# Side-chain changes in an antibody Fv against a clostridial GST N-terminal domain

The binder covered a surface of the GST N-terminal domain-containing protein from a Clostridia bacterium that comprised a partly hydrophobic strand edge, a polar loop and a helix rich in acidic residues. None of the binders was made or assayed, so all structures and effects on binding are predictions.

Target: MLKLYGTTACPSCRRVLEFARKHNIEVEEKDISTDEQSVKEVLEIGGKRQVPLLVDESANISMYESEEIIDYLKQKYVKEDSLLD

Starting Fv: VH: QVQLQESGPGLVKPSETLSLTCTVSGGSIFSNGDDWGWIRQPPGKGLEWIGSIDDSENTYYNPSLKSRVTISVDTSKNQFSLKMNSMTAADTAVYYCARISSMKMLLPPPTQAYWFSYWGQGTLVTVSS VL: QSALTQPPSVSGAPGQRVAISCTGSSAYISEDNRVHWYQQLPRTAPKLLIYGNDIRRSGVPDRFSGSQSGTSASLVITGLQPEDEADYFCQSTPSSTRVAVFGTGTKVTVL

The predicted pose of the binder on its target:
Amino acid sequence: MLKLYGTTACPSCRRVLEFARKHNIEVEEKDISTDEQSVKEVLEIGGKRQVPLLVDESANISMYESEEIIDYLKQKYVKEDSLLD
Amino acid sequence: QVQLQESGPGLVKPSETLSLTCTVSGGSIFSNGDDWGWIRQPPGKGLEWIGSIDDSENTYYNPSLKSRVTISVDTSKNQFSLKMNSMTAADTAVYYCARISSMKMLLPPPTQAYWFSYWGQGTLVTVSS
Amino acid sequence: QSALTQPPSVSGAPGQRVAISCTGSSAYISEDNRVHWYQQLPRTAPKLLIYGNDIRRSGVPDRFSGSQSGTSASLVITGLQPEDEADYFCQSTPSSTRVAVFGTGTKVTVL
Repeated sequence: MLKLYGTTACPSCRRVLEFARKHNIEVEEKDISTDEQSVKEVLEIGGKRQVPLLVDESANISMYESEEIIDYLKQKYVKEDSLLD
Repeated sequence: QVQLQESGPGLVKPSETLSLTCTVSGGSIFSNGDDWGWIRQPPGKGLEWIGSIDDSENTYYNPSLKSRVTISVDTSKNQFSLKMNSMTAADTAVYYCARISSMKMLLPPPTQAYWFSYWGQGTLVTVSS
Repeated sequence: QSALTQPPSVSGAPGQRVAISCTGSSAYISEDNRVHWYQQLPRTAPKLLIYGNDIRRSGVPDRFSGSQSGTSASLVITGLQPEDEADYFCQSTPSSTRVAVFGTGTKVTVL
């Protein structure tokens, strides 16, 4: 359900992906540098050709900004360690 | 990390125009699709949004101030600015610049939430003869 | 005439729980109009604590939490600490207007 629109040259995009991988959060990566359909989707959803863009369809939201995206993922998709230890 | 710094005069005479500039560092002013805004706070009082500018240079103003306010951007200097005409003693306040972030609902009607993710330290502007 | 109303002050002893309400009409707070919260320490700029009703900014302790129901939002501080003594403001963007509205502000006093 989670999609992250980005490019391979985007440090902010890499920070989001590294956070997601560290916490086993499954994210579909959409590369706007190599995929014209992904460019169209970023423009339609976010309104701007900018990355990273997170789309969470199950929560009915999209957001820009790696710092805010990481805050969101941490609180909505990372469970307290007491359940996973 | 983005940092913001206000600059401009601390004293303005009644009926004159305030000009403030916000310099953005730690990132390009439009690289992430952010909006940029001005907020003020009279001494001992609450916060009042003045206006904002988006990455297409569209401006949005507090209706109570709209006739007196102009916000502009200079991308070559990584700055945005506030002009406020016809200053009075009631305009004495700390003026803040801020970065505006947003989230957007996917389902129609598409609504957006906007918040002020980073703030400058503020600059006191006193209106006095 | 603020469109978002907060109590002027709340207080608690260290370790206690305090709650700050933010109330408005459905034009300012609803399922579609999310609420954000700021802390302002004395003589400093406001700092974002919570956005989107309940998302804490990085570096904000988990003793701060936010919620929204109907036309009301709430900021809760548990385990109150002396450094939490500050002014707190809610904010929303009514009806997708890009017009930002701040609440009247609440001073939290730690006894």

Numbering runs sequentially along each chain. H: and L: mark the binder's heavy and light chains, and target residues have no prefix.

## H:D34N and H:K104R

With H:D34N and H:K104R, the design ranked higher than the start, and both changes were kept. In CDR-H1, the aspartate had lain close to the similarly charged E65; asparagine hydrogen-bonded to it instead, plausibly relieving repulsion. In CDR-H3, arginine traded lysine's hydrogen bond to the I45 backbone for packing against G46.

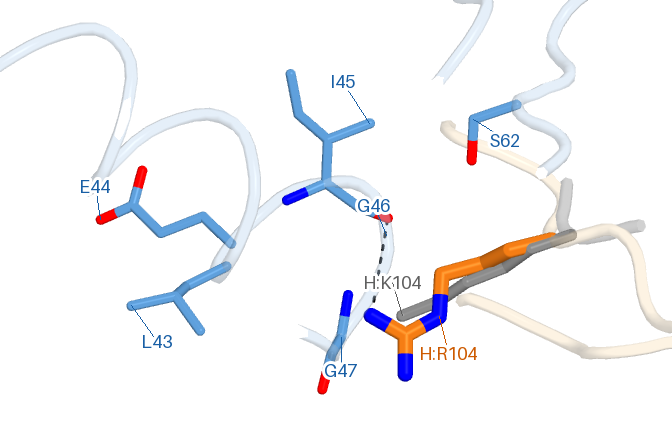
H:K104R near I45, G46 and S62, with the old side chain gray, the new one orange and target residues blue. Throughout, dashed lines are the polar contacts of just the one model drawn; the text follows the consensus of the predictions, so the two can differ.

## H:R99I and H:L106F

The CDR-H3 pair H:R99I and H:L106F lowered predicted affinity relative to the best design so far. Isoleucine gave up a salt bridge to E65. Phenylalanine reached I45 and S62 but lost leucine's packing on V55 and E57 and its backbone bonding to N60, which may have loosened the loop.

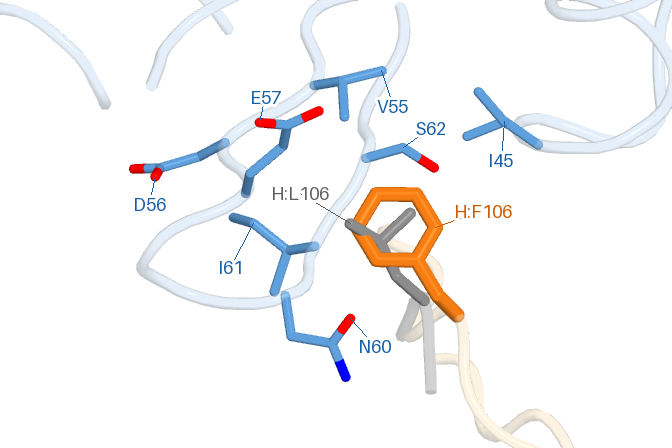
H:L106F among I45, V55, N60 and I61.

## H:D55W, H:L106W and L:R56D

Together, H:D55W, H:L106W and L:R56D were predicted to be tolerated, but brought no gain and were dropped. H:W55 in CDR-H2 still packed against K48, while H:W106 shifted toward E44 and I45 and stayed paired with the N60 backbone. In CDR-L2, position 56 bound Q75 through its backbone, perhaps explaining why its charge could be reversed.

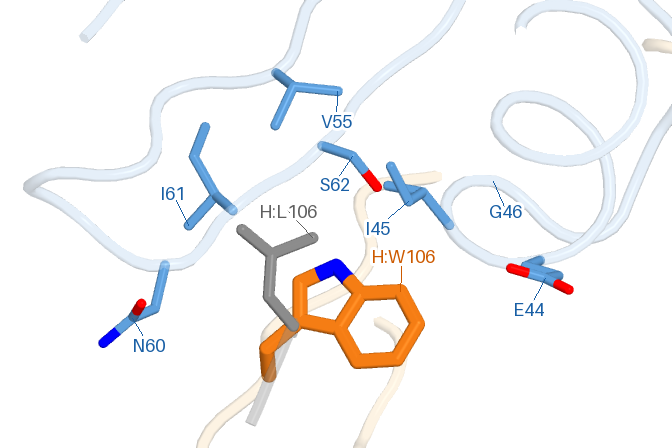
H:L106W beside E44, I45, N60 and I61.

## H:L106D, H:L107V and H:Y118H

The design carrying H:L106D, H:L107V and H:Y118H ranked lower. Aspartate stayed paired with N60 but left V55 and I61, a greasy patch presumably ill suited to a carboxylate. Valine lost hold of N60, and histidine, at the end of CDR-H3, only grazed E67, to which tyrosine had hydrogen-bonded.

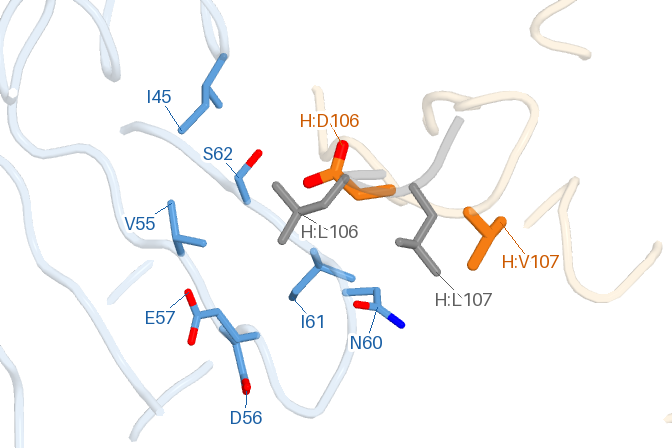
H:L106D and H:L107V near V55, N60 and I61.

## L:D54I and L:R56Y

Predicted affinity was lower with L:D54I and L:R56Y in CDR-L2. Tyrosine added packing against Q75, but isoleucine could not replace aspartate's salt bridge to K76, the likelier source of the decline.

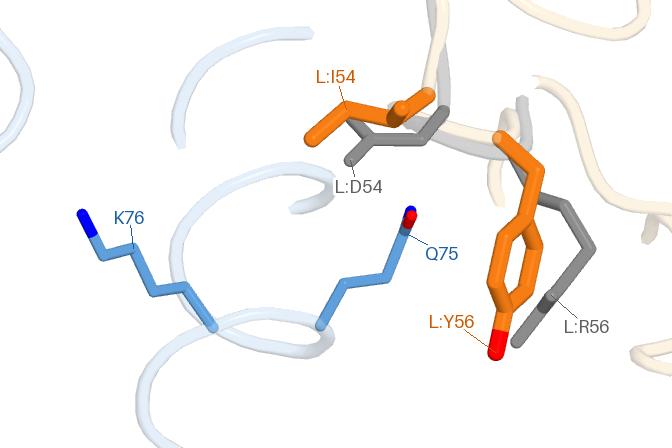
L:R56Y and L:D54I beside Q75 and K76.

## H:W36L and L:S30G

H:W36L in CDR-H1 and L:S30G in CDR-L1 were predicted to be strongly advantageous, and both were carried forward. Neither position steadily touched the target before or after. However, H:N32 gained a hydrogen bond to S12, along with packing and backbone pairing with E65. The effect was probably indirect, perhaps a resettling of CDR-H1.

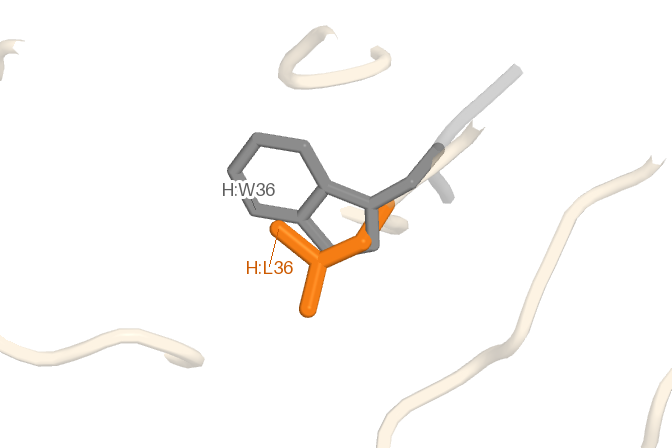
H:W36L, with no target residue near enough to be drawn.

## H:N32M, H:G33Q and L:Y51R

Combining H:N32M, H:G33Q and L:Y51R ranked far below the best design so far. Methionine lost asparagine's bonds to S12, E65 and S66, and glutamine lost glycine's backbone bond to K48, suggesting that this turn needed compact residues. In the light-chain framework, arginine formed a salt bridge to E68 but gave up tyrosine's packing on M63 and D71.

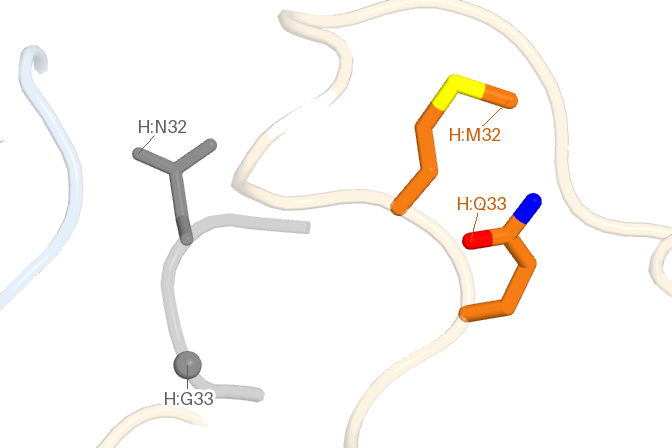
H:N32M and H:G33Q, with the old binder laid onto the new pose and no target residue close enough to be drawn.

## H:S117W and L:S58L

H:S117W with L:S58L was predicted to be severely damaging. Tryptophan in CDR-H3 packed against E68 and D71, where serine had made little contact, and leucine in CDR-L2 added packing on K74. Yet H:N32 lost bonds to S12, E65 and S66, so the added bulk may have shifted the binder.

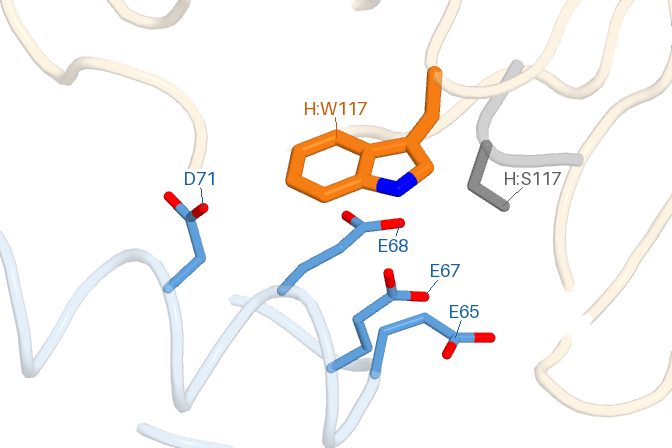
H:S117W beside E68 and D71.

## H:S117H and L:R56H

Introducing H:S117H and L:R56H also gave much lower predicted affinity. The histidines hydrogen-bonded to E68 and Q75, respectively, but H:N32 lost the same bonds as before, which apparently outweighed the local gains.

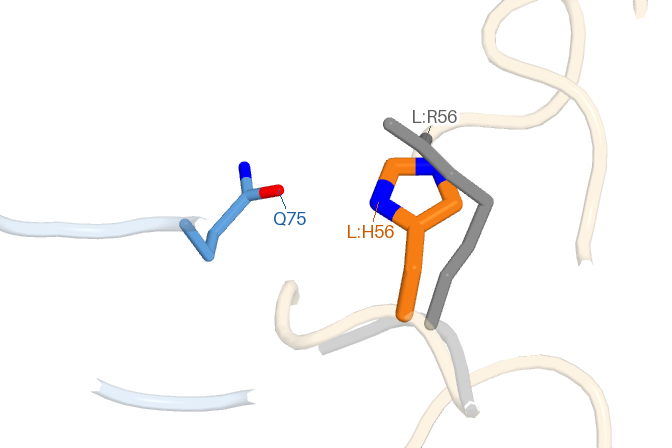
L:R56H beside Q75.

## H:R104M and H:M105F

The ranking was essentially unchanged by H:R104M and H:M105F, which were not kept. Methionine exchanged arginine's bond to the I45 backbone for packing on S62 and Y64, while preserving backbone pairing with S62. Phenylalanine lay against I61 as its predecessor had. A positive charge at H:104 thus seemed dispensable.

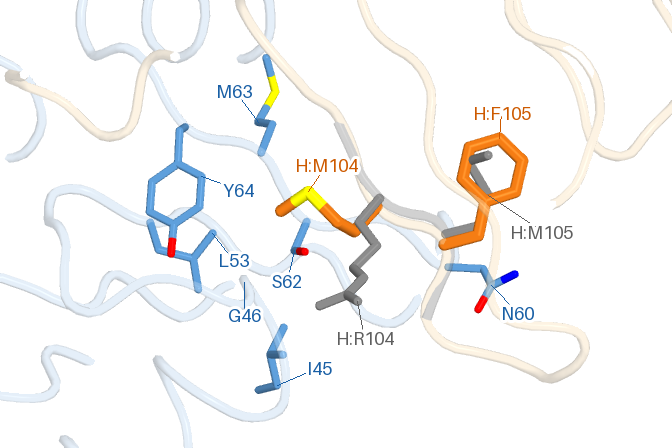
H:R104M and H:M105F near G46, S62 and Y64.

## H:D35L, H:S102A and H:S117A

With H:D35L, H:S102A and H:S117A, the design ranked far lower. Leucine in CDR-H1 forfeited a salt bridge to K48, although H:D55 formed one. In CDR-H3, H:A102 no longer paired with the Y64 backbone, and H:A117 merely brushed E68. H:N32 again lost bonds, leaving several possible causes.

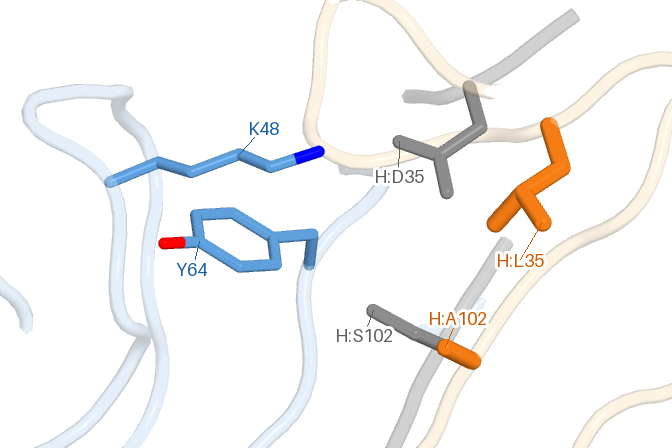
H:S102A and H:D35L with Y64 and K48.

## H:R99T, L:D32N and L:P94D

Predicted affinity rose with H:R99T, L:D32N and L:P94D, and all three were retained. Threonine gave up the salt bridge to E65, while the changes in CDR-L1 and CDR-L3 made no steady contact. H:N32 lost S12 but gained a hydrogen bond to E65, H:R104 reached the E44 backbone, and H:L106 packed on I45. These adjustments may explain the gain, and the salt bridge was evidently not essential.

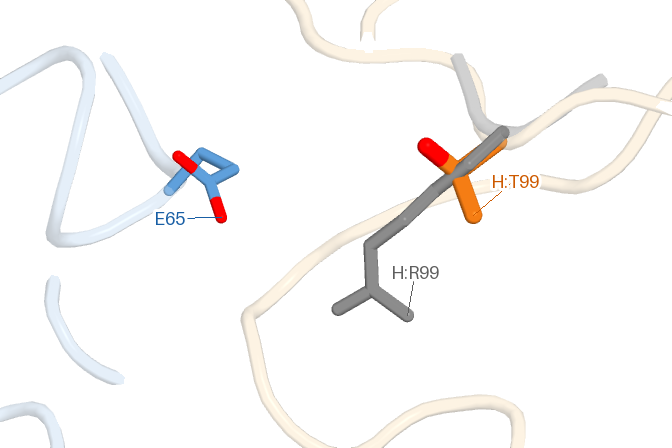
H:R99T near E65.

## H:F30N, L:Y51R and L:R57H

The set H:F30N, L:Y51R and L:R57H ranked far below the new best design. H:F30 in CDR-H1 had only skimmed Q50, and asparagine made no lasting contact. L:R51 again lost packing on M63 and D71, while histidine in CDR-L2 gave up salt bridges to E68 and D71. The hold on the acidic helix probably weakened, and H:N32 also lost bonds.

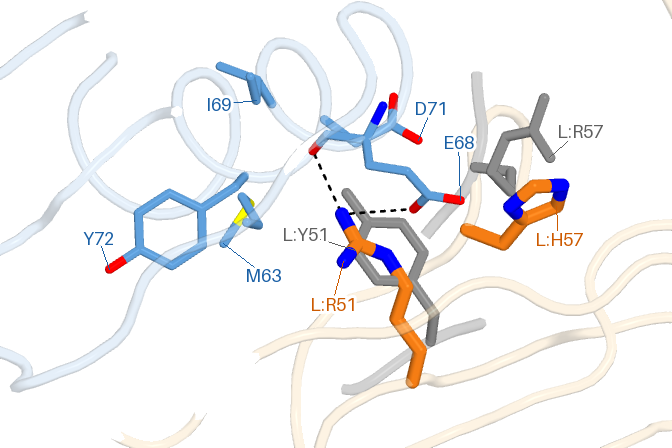
L:Y51R and L:R57H near M63, E68, D71 and Y72.

## H:G33R and H:Y118F

H:G33R and H:Y118F were predicted to be very damaging. Phenylalanine, like the tyrosine by this stage, scarcely met E67. Arginine lost the backbone bond to K48, and neighboring H:N32 came away from E65, making the loss of glycine the likelier cause.

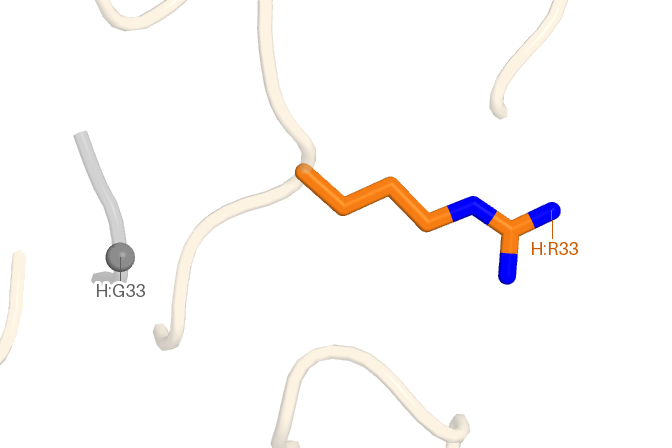
H:G33R, with the old binder laid onto the new pose and no target residue within drawing range.

## H:L106F and L:S58P

Pairing H:L106F with L:S58P sharply lowered predicted affinity. This time phenylalanine kept leucine's contacts and added S62. Proline, which lacks a backbone NH, packed on D71 but lost serine's backbone bond to it. That loss may have contributed, although the changes were not separated.

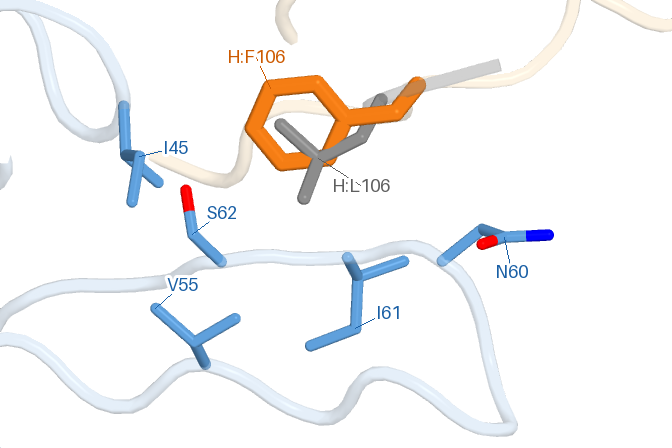
H:L106F among I45, N60, I61 and S62.

## H:D35N and H:R104G

The design with H:D35N and H:R104G ranked much lower. Neutral asparagine lost the salt bridge to K48. Glycine remained paired with S62 but had no side chain to reach E44 or I45. H:N32 lost bonds to E65 and S66 as well, so both loops may have been unsettled.

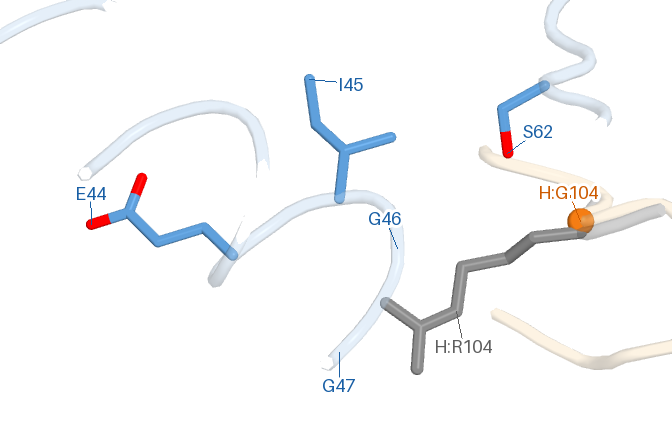
H:R104G near E44, I45 and S62.

## H:F30L, H:G33N and H:R104Y

Predicted affinity was far lower with H:F30L, H:G33N and H:R104Y. Leucine made no steady contact, and tyrosine exchanged bonds to E44 and I45 for contacts with G46 and Y64. H:N33 gave up K48 and hydrogen-bonded to E65, apparently at the expense of H:N32.

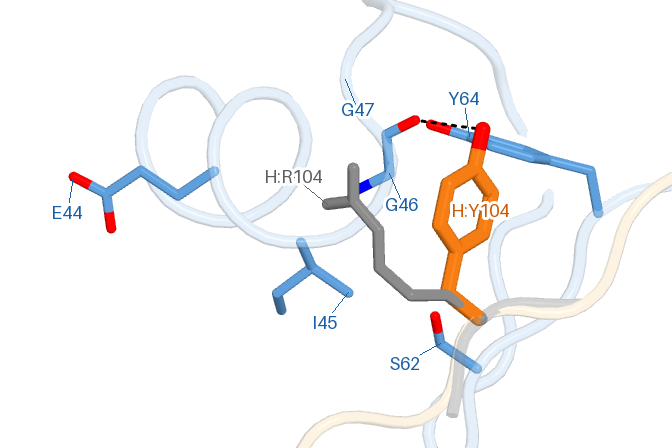
H:R104Y beside G46, S62 and Y64.

## The final design and the target's preferences

The best design overall combined H:D34N, H:W36L, H:R99T, H:K104R, L:S30G, L:D32N and L:P94D. It ranked far higher than the start, with a confidently predicted interface.

Final Fv: VH: QVQLQESGPGLVKPSETLSLTCTVSGGSIFSNGNDLGWIRQPPGKGLEWIGSIDDSENTYYNPSLKSRVTISVDTSKNQFSLKMNSMTAADTAVYYCATISSMRMLLPPPTQAYWFSYWGQGTLVTVSS VL: QSALTQPPSVSGAPGQRVAISCTGSSAYIGENNRVHWYQQLPRTAPKLLIYGNDIRRSGVPDRFSGSQSGTSASLVITGLQPEDEADYFCQSTDSSTRVAVFGTGTKVTVL

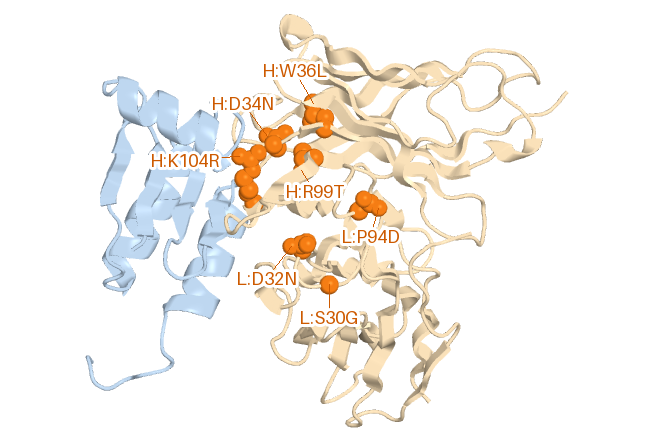
The final complex, with the target pale blue, the binder pale orange and side chains that differ from the start as orange spheres.

Because changes came in groups, preferences at single positions remained inferences. The predictions favored a compact CDR-H1, with H:N32 bonded to E65 and S66, glycine at H:33, a neutral amide at H:34 and aspartate at H:35 facing K48. Most of the steep declines coincided with H:N32 losing its bonds, even when the changes lay far away.

Along the strand edge, they favored CDR-H3 backbone pairing with N60, S62 and Y64, a long side chain at H:104, whether arginine or methionine, and a hydrophobe at H:106. Leucine served there and tryptophan was tolerated, whereas phenylalanine and aspartate appeared only in lower-ranked designs. On the helix, the preferred arrangement had aromatic L:Y51 against M63, E68 and D71, basic L:R57 facing E68 and D71, and acidic L:D54 facing K76.

The predictions argued against enlarging H:G33, replacing H:S117, putting leucine or proline at L:58, and removing the charges at H:35, L:54 or L:57. Extra packing did not compensate when H:N32 was disturbed.